Interviewer: A tyrosine on one of the target's helices lies against both helices of our 64-residue minibinder. The target is ribosome hibernation promoting factor.

Target sequence: MKLNISGKNFTVTKALKDYAEKKLGKLERFFDSEVEAQVTLSVEKNRHIVEVTMPINGMLLRGETETYDMYSSIDAVVDKLEKQIEKYKTKTARNIKKKSFDYSGNGKKASNENEPRIVRIKKFALKPMDLEEAVMQMDLLGHDFFVFSNAETDEVNVVYKRRDGNYGLIEPELL

Starting binder: GKSPYTTAELEAMQEQDLAMLSALQTMLEKAHNLSGEDRRIVRRAVRELKRRLTIADAMLIMNQ

The predicted pose of the binder on its target:
């Protein structure tokens, strides 16, 4: 997917660009060929606005969201576009060709990993901590939860204070 | 202004925060062992990371 990201009277930081590319790049899975998207970020007062326009088959698919921070607005516009793309594909499959289309078989994916073979050169390794250090850091900062990379599992965990004075650990099991 | 952090420091902090945010969002999407209370805590962590990223963005803009 080719993304053209710009700010309207607004400087787009590296973090915003990286986040928008990662989140909007997930939409590529809905299309068989490379698509382009124009992304405009702007702030008006406390409104953080994201507008995305994607030409598809001679039409322009467009989404616009605004929230109180740009990262949440990017998340929201992706959800909105996913729903619009699903409606577009369903309607097109029914009205124009239901049958002549297709692809991807839906069903069997050969390779997938839809990931572009991007090899992200940017390496940002989280500094690992064990749980005891994470608890100490949480207490020193006066926080009631703390996000850390667990040195024993190499996974991100969240430690938190329980009302009974003990600590809880959120440790995910991903499917 | 007088930011307590350089541009390089702010960008390094944001890179770590983005990695943690991605991991927490994946946890909310794919983990099967989270209770409703666990999910509430993780959503608080997501909001805090987004807030930190936004503040760092503002500082980066002021540094230029």
């Amino acid at each position: 997917m080719k993304l053209n990201i710009s700010g309207k009277n607004f400087t787009v930081t590296k973090a915003l660009k990286d986040y928008a590319e990662k989140k909007l790049g997930k939409l590529e899975r809905f299309f068989d060929s490379e698509v382009e998207a124009q992304v405009t970020l702007s702030v008006e007062k406390n409104r953080h606005i994201v507008e995305v326009t994607m030409p598809i088959n001679g039409m322009l698919l467009r989404g616009e969201t605004e929230t109180y921070d740009m990262y949440s607005s990017i998340d929201a516009v992706v959800d909105k576009l996913e729903k619009q793309i699903e409606k577009y594909k369903t309607k097109t499959a029914r009205n124009i060709k239901k049958k002549s289309f297709d692809y991807s078989g839906n069903g069997k994916k050969a390779s997938n990993e839809n990931e572009p073979r991007i090899v992200r050169i940017k390496k940002f390794a989280l500094k690992p901590m064990d749980l005891e250090e994470a608890v100490m850091q949480m207490d020193l900062l006066g926080h009631d939860f703390f996000v850390f990379s667990n040195a024993e599992t190499d996974e991100v965990n969240v430690v938190y204070k329980r009302r009974d004075g003990n600590y809880g650990l959120i440790e995910p099991e991903l499917l | 202004g007088k930011s307590p952090y350089t541009t390089a420091e702010l960008e390094a902090m944001q890179e770590q925060d983005l990695a943690m945010l991605s991991a927490l969002q994946t946890m909310l999407e794919k983990a099967h062992n989270l209770s409703g209370e666990d999910r509430r805590i993780v959503r608080r962590a997501v909001r805090e990371l987004k807030r930190r990223l936004t503040i760092a963005d503002a500082m980066l803009i002021m540094n230029q």

Designer: That is the target's Y71 region, where the binder's second helix lands. Every structure and effect on binding here comes from a prediction model, not a laboratory test.

Interviewer: How does the variant with L21M, T26A and D57E fare against the parent sequence?

Designer: Far worse, by prediction. In the second helix, D57 hydrogen-bonds to the target's T13 and Y71; the longer glutamate keeps T13 but loses Y71. First-helix positions 21 and 26 keep their contacts, while Q25 loses its bond to target D75. I suspect D57E, though it isn't isolated.

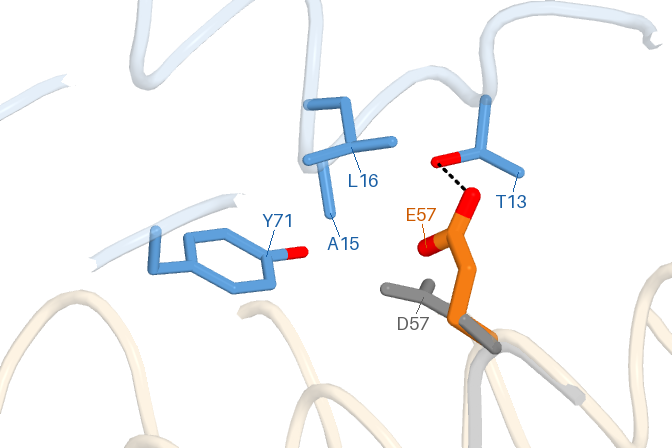
D57E near target T13, L16 and Y71, with the old side chain gray, the new one orange and target residues blue. In every panel, a dashed line is a polar contact in that particular model; some don't hold up in repeat predictions, and the text doesn't count them.

Interviewer: Should I prioritize L18A?

Designer: No, predicted binding falls. L18, in the first helix, rests against the target's A15 and Y19, and alanine is probably too short to reach them. The binder's E15 also loses its salt bridge to target K14.

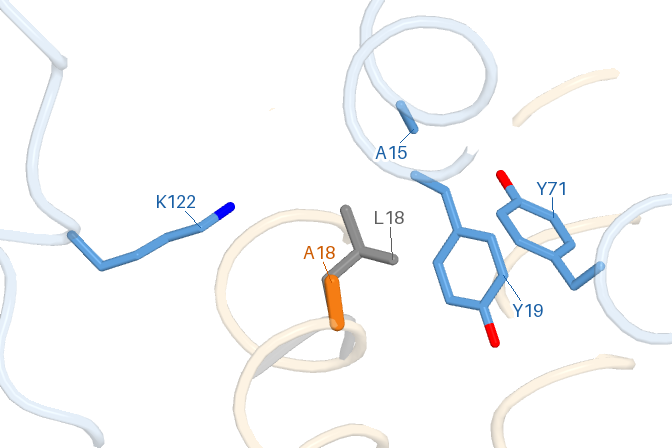
L18A near target A15 and Y19.

Interviewer: Is D57V a downgrade?

Designer: Yes, a large predicted one, with no reliable placement of the binder. Valine's side chain cannot hydrogen-bond to target T13 or Y71. Together with the glutamate result, that suggests both aspartate's polarity and its length matter.

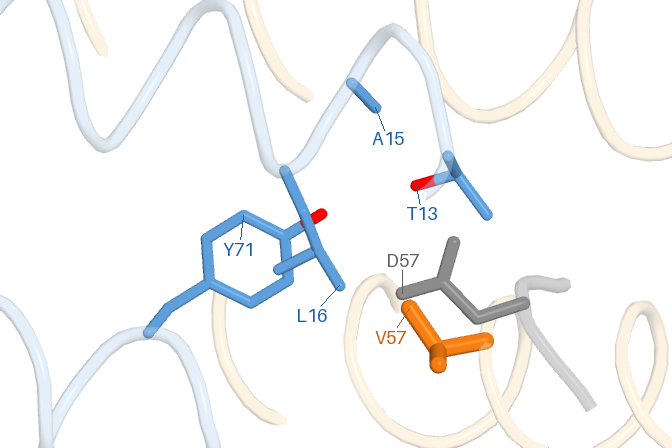
D57V near target T13 and Y71.

Interviewer: Which way does M20L shift affinity?

Designer: Neither way, as modelled. This first-helix methionine lies against the target's L126 and V147. Leucine keeps both and adds V156, apparently an equivalent hydrophobic fit.

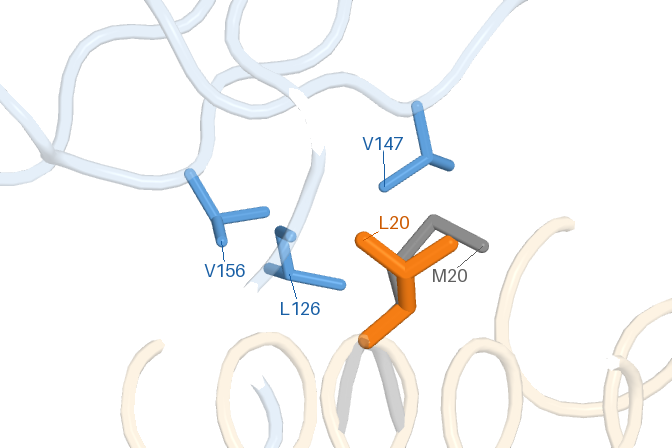
M20L near target L126, V147 and V156.

Interviewer: How does I61T fare?

Designer: About equally in the prediction. Near the end of the second helix, isoleucine only grazes the target's T11 and T13, and threonine grazes T11, so little seems at stake.

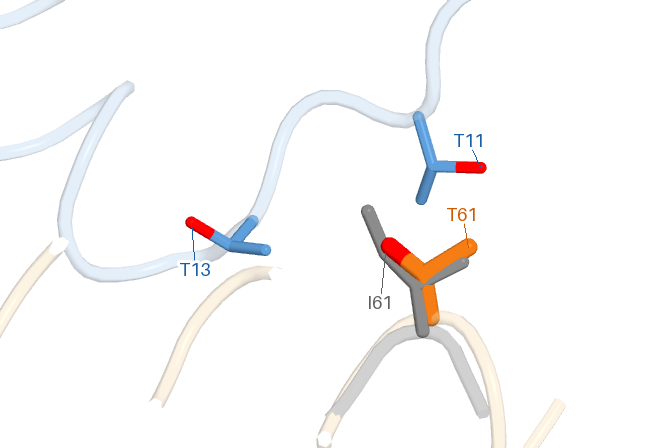
I61T near target T11 and T13.

Interviewer: Would you prioritize L24R with Q25M and L53M?

Designer: No, predicted binding falls steeply, and no dependable complex emerges. In the first helix, L24 sits on the target's V147, and Q25 hydrogen-bonds to its Y19, K23 and D75. In the second, L53 meets target Y71. Putting a charge on a greasy patch or removing those bonds could each be responsible.

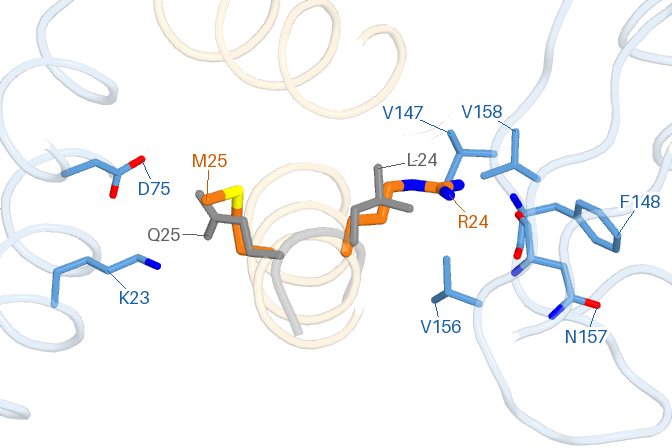
Q25M and L24R laid onto the earlier design's pose, near target K23, D75 and V147.

Interviewer: Does combining S22W, N33Y and L53T count as a downgrade?

Designer: No, it's essentially a lateral move in the model. First-helix S22 hydrogen-bonds to the target's K22; tryptophan instead lies along its K22, K23 and K26. In the binder's loop, Y33 preserves asparagine's bonds to the target backbone at E171 and E173 but loses P172. T53 adds a hydrogen bond to target Y71. Gains and losses may cancel.

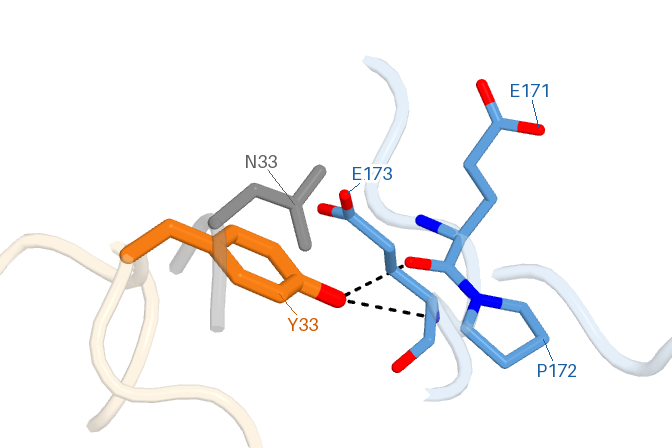
N33Y near target E171, P172 and E173.

Interviewer: Where does affinity go with L18V, A19W and L53M?

Designer: Sharply downward, the model predicts. Valine gives up the target's A15 and Y19, much as alanine did. In the first helix, A19 touches target F124 and L126, while the bulky tryptophan trades F124 for V156. M53 still meets target Y71. Shortening L18 plausibly contributes, but the blame can't be divided.

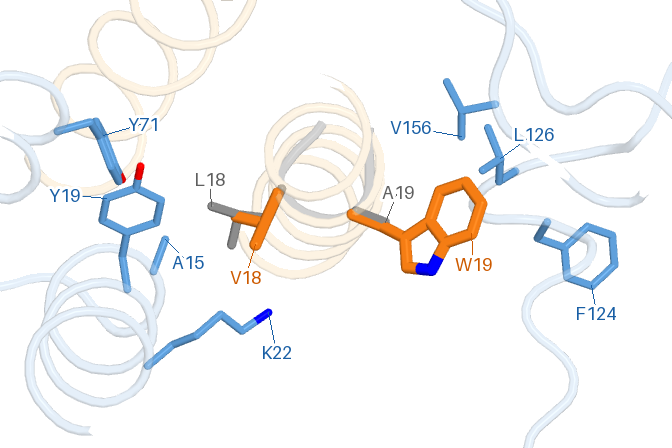
A19W and L18V near target A15, Y19, F124 and L126.

Interviewer: How does a variant carrying M20Q, Q25E and H32K compare?

Designer: It's predicted to fare about equally. Q20 keeps target V147 but loses L126. E25 keeps the bond to target Y19 and forms a salt bridge with K23, perhaps offset by repulsion from D75. In the loop, K32 retains histidine's backbone pairing with target E173 and its contact with L175.

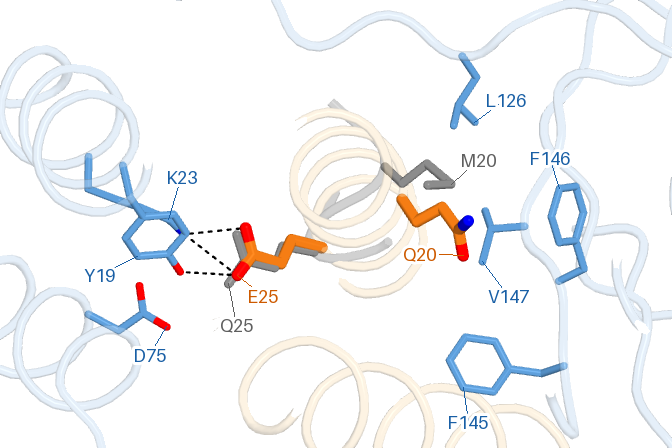
Q25E and M20Q near target Y19, K23, D75 and V147.

Interviewer: Should S22E be a priority?

Designer: Yes, predicted binding rises. Serine's hydrogen bond to the target's K22 becomes a salt bridge, and pairing opposite charges is the likely benefit. This variant becomes the parent sequence.

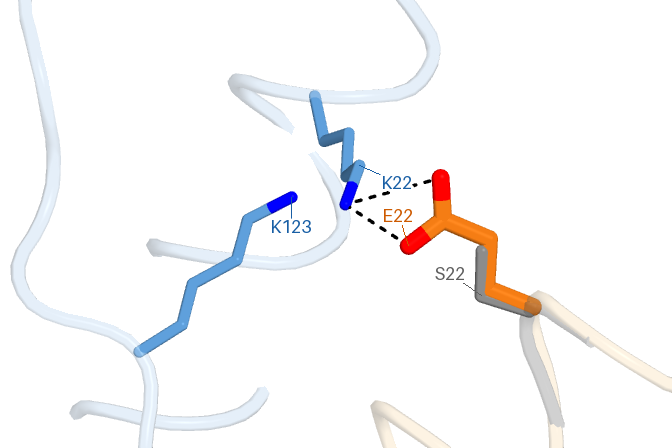
S22E near target K22.

Interviewer: Should E15R with L21F and R47Y be considered a downgrade?

Designer: Yes, a severe one by prediction, leaving no trustworthy pose. First-helix E15 pairs with the target's K14, which would repel arginine. Phenylalanine might crowd target Y19, where L21 rests. R47, in the second helix, has no stable contact to lose. Neither suspicion is checked separately.

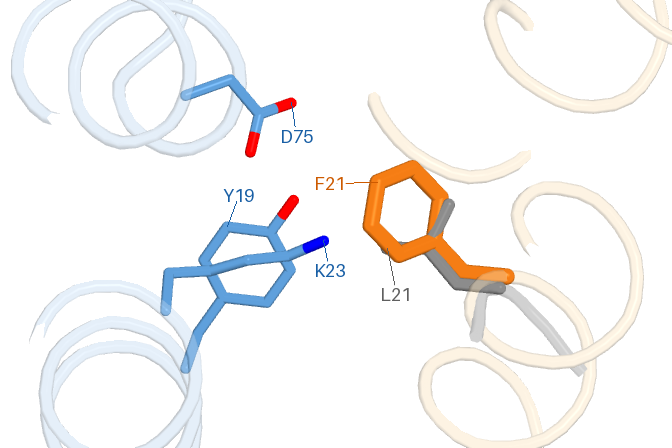
L21F near target Y19, K23 and D75.

Interviewer: Which direction do A45F, L53F and I61L take affinity?

Designer: Downward, as computed. In the second helix, A45 touches the target's F145, and phenylalanine also reaches V158 and Y160. Positions 53 and 61 keep their partners. However, the binder's E15, M20 and D57 each lose contact elsewhere, so the added bulk may disturb the overall seating.

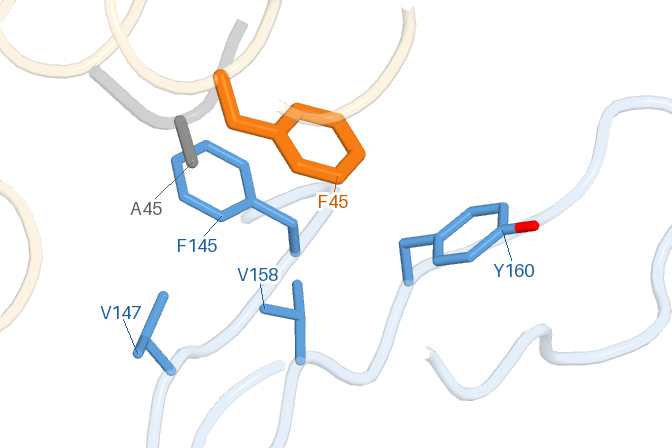
A45F near target F145, V158 and Y160.

Interviewer: How do D17L, A19E and K30Y fare together?

Designer: Better, in the prediction, so they enter the parent sequence. All sit in the first helix. Position 17 has no lasting contact before or after, E19 loses alanine's contact with target L126, and position 30 merely brushes the target's tail. The binder's M13 now meets target F124, and E22 lies closer along target K22, but the contacts don't clearly explain the gain.

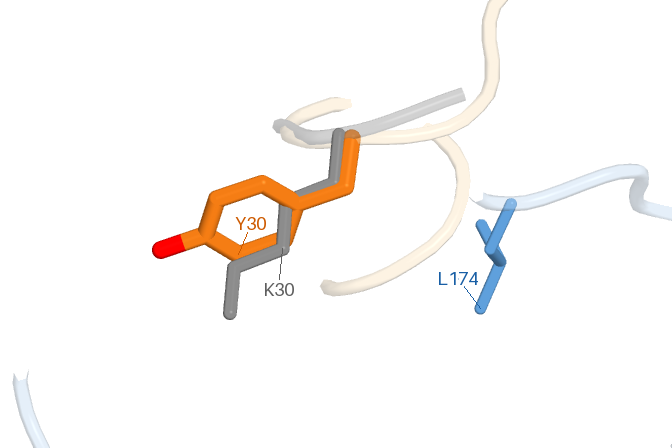
K30Y near target L174, with the old binder laid onto the new pose.

Interviewer: Should I prioritize E11K with E22Q and L34Q?

Designer: No, modelled binding falls. Q22 still touches the target's K22 but cannot form the salt bridge. First-helix position 11 loses a faint contact with target K14, and loop position 34 stays marginal. The binder shifts, and H32 loses its backbone pairing with target E173. The missing charge at 22 is a plausible contributor.

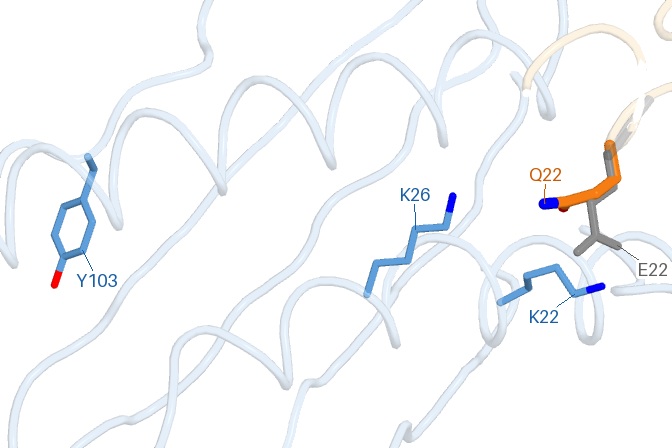
E22Q near target K22 and K26.

Interviewer: Is the variant with L18I, H32N and L60F a downgrade?

Designer: Yes, a predicted downgrade. Isoleucine retains the target's A15 and Y19, and second-helix position 60 still meets its T13. N32, though, hardly reaches target E173 and loses L175. Lysine held on to both, so a longer side chain may help seat the loop, although neither replacement appears alone.

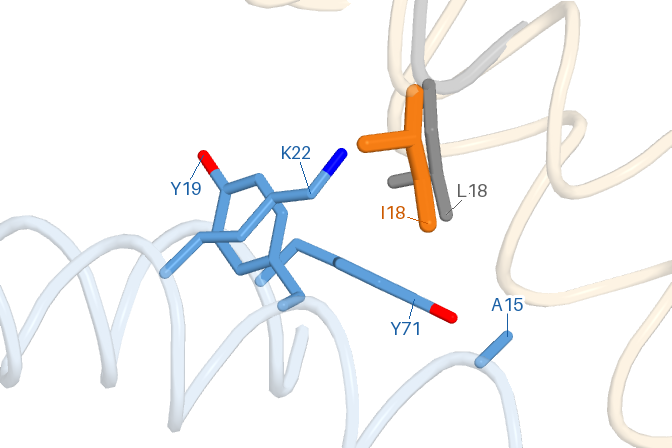
L18I near target A15 and Y19.

Interviewer: Which way does Q16R move affinity?

Designer: It's likely unchanged, according to the model. In the first helix, arginine keeps glutamine's hydrogen bond to the target's L126 backbone and also leans on that residue, while the binder's M13 loses target F124. It looks like an even trade.

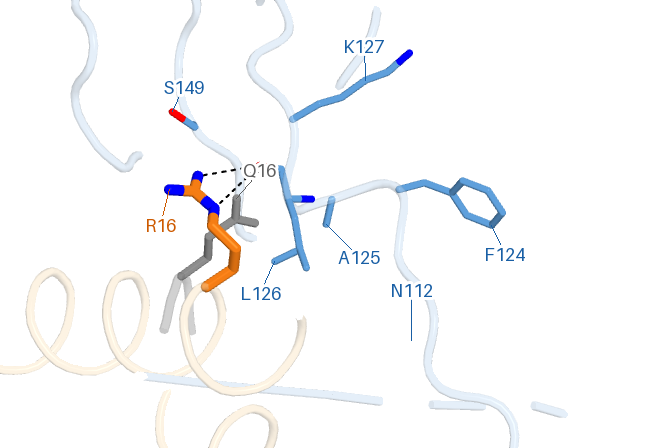
Q16R near target F124, A125 and L126.

Interviewer: How does Q16R fare alongside M20Q and R47Q?

Designer: Better, by prediction, and all three are carried forward. R16 now has no persistent contact, Q20 keeps target V147 while losing L126 and F148, and Q47 skims target D69 and S72. The binder shifts, letting E19 hydrogen-bond to the target's A125 backbone and E22 meet its F124. That reseating may explain the gain, but no single replacement earns the credit.

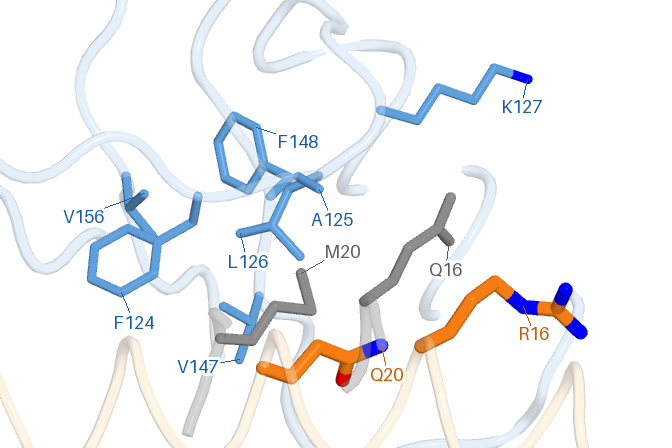
M20Q and Q16R near target F124, L126, V147 and F148.

Interviewer: Which design is best overall?

Designer: That one, carrying Q16R, D17L, A19E, M20Q, S22E, K30Y and R47Q. It's predicted to bind far better than the start, with a confidently modelled interface.

Final binder: GKSPYTTAELEAMQERLLEQLEALQTMLEYAHNLSGEDRRIVRRAVQELKRRLTIADAMLIMNQ

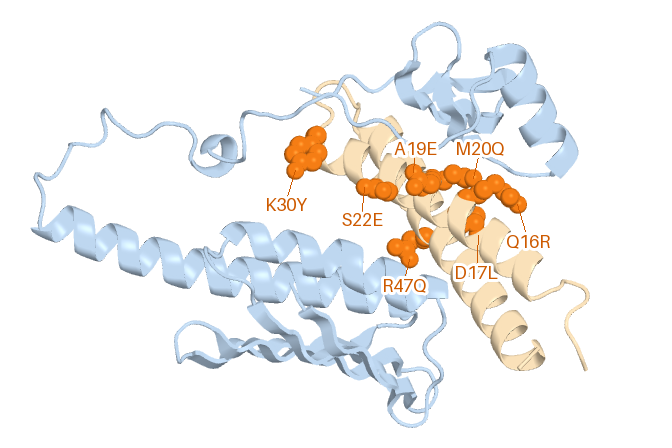
The whole final complex, with the target pale blue, the binder pale orange and side chains that differ from the start as orange spheres.

Interviewer: What does this target want from a binder?

Designer: The predictions favor aspartate at binder position 57, bonding to target T13 and Y71; leucine at 18, against target A15 and Y19; and glutamate at 22, paired with target K22. Those have the clearest support, from single replacements.

With less certainty, they favor a hydrophobic residue at 24 over target V147, glutamine or glutamate at 25 near target Y19 and K23, and histidine or lysine at 32 to hold the loop against target E173. Binder positions 20 and 61 are more forgiving.

They argue against shortening L18 or replacing D57. Judging from combined replacements, I would also avoid neutralizing E22, putting positive charge at 15 or 24, and adding bulky rings at 21 or 45.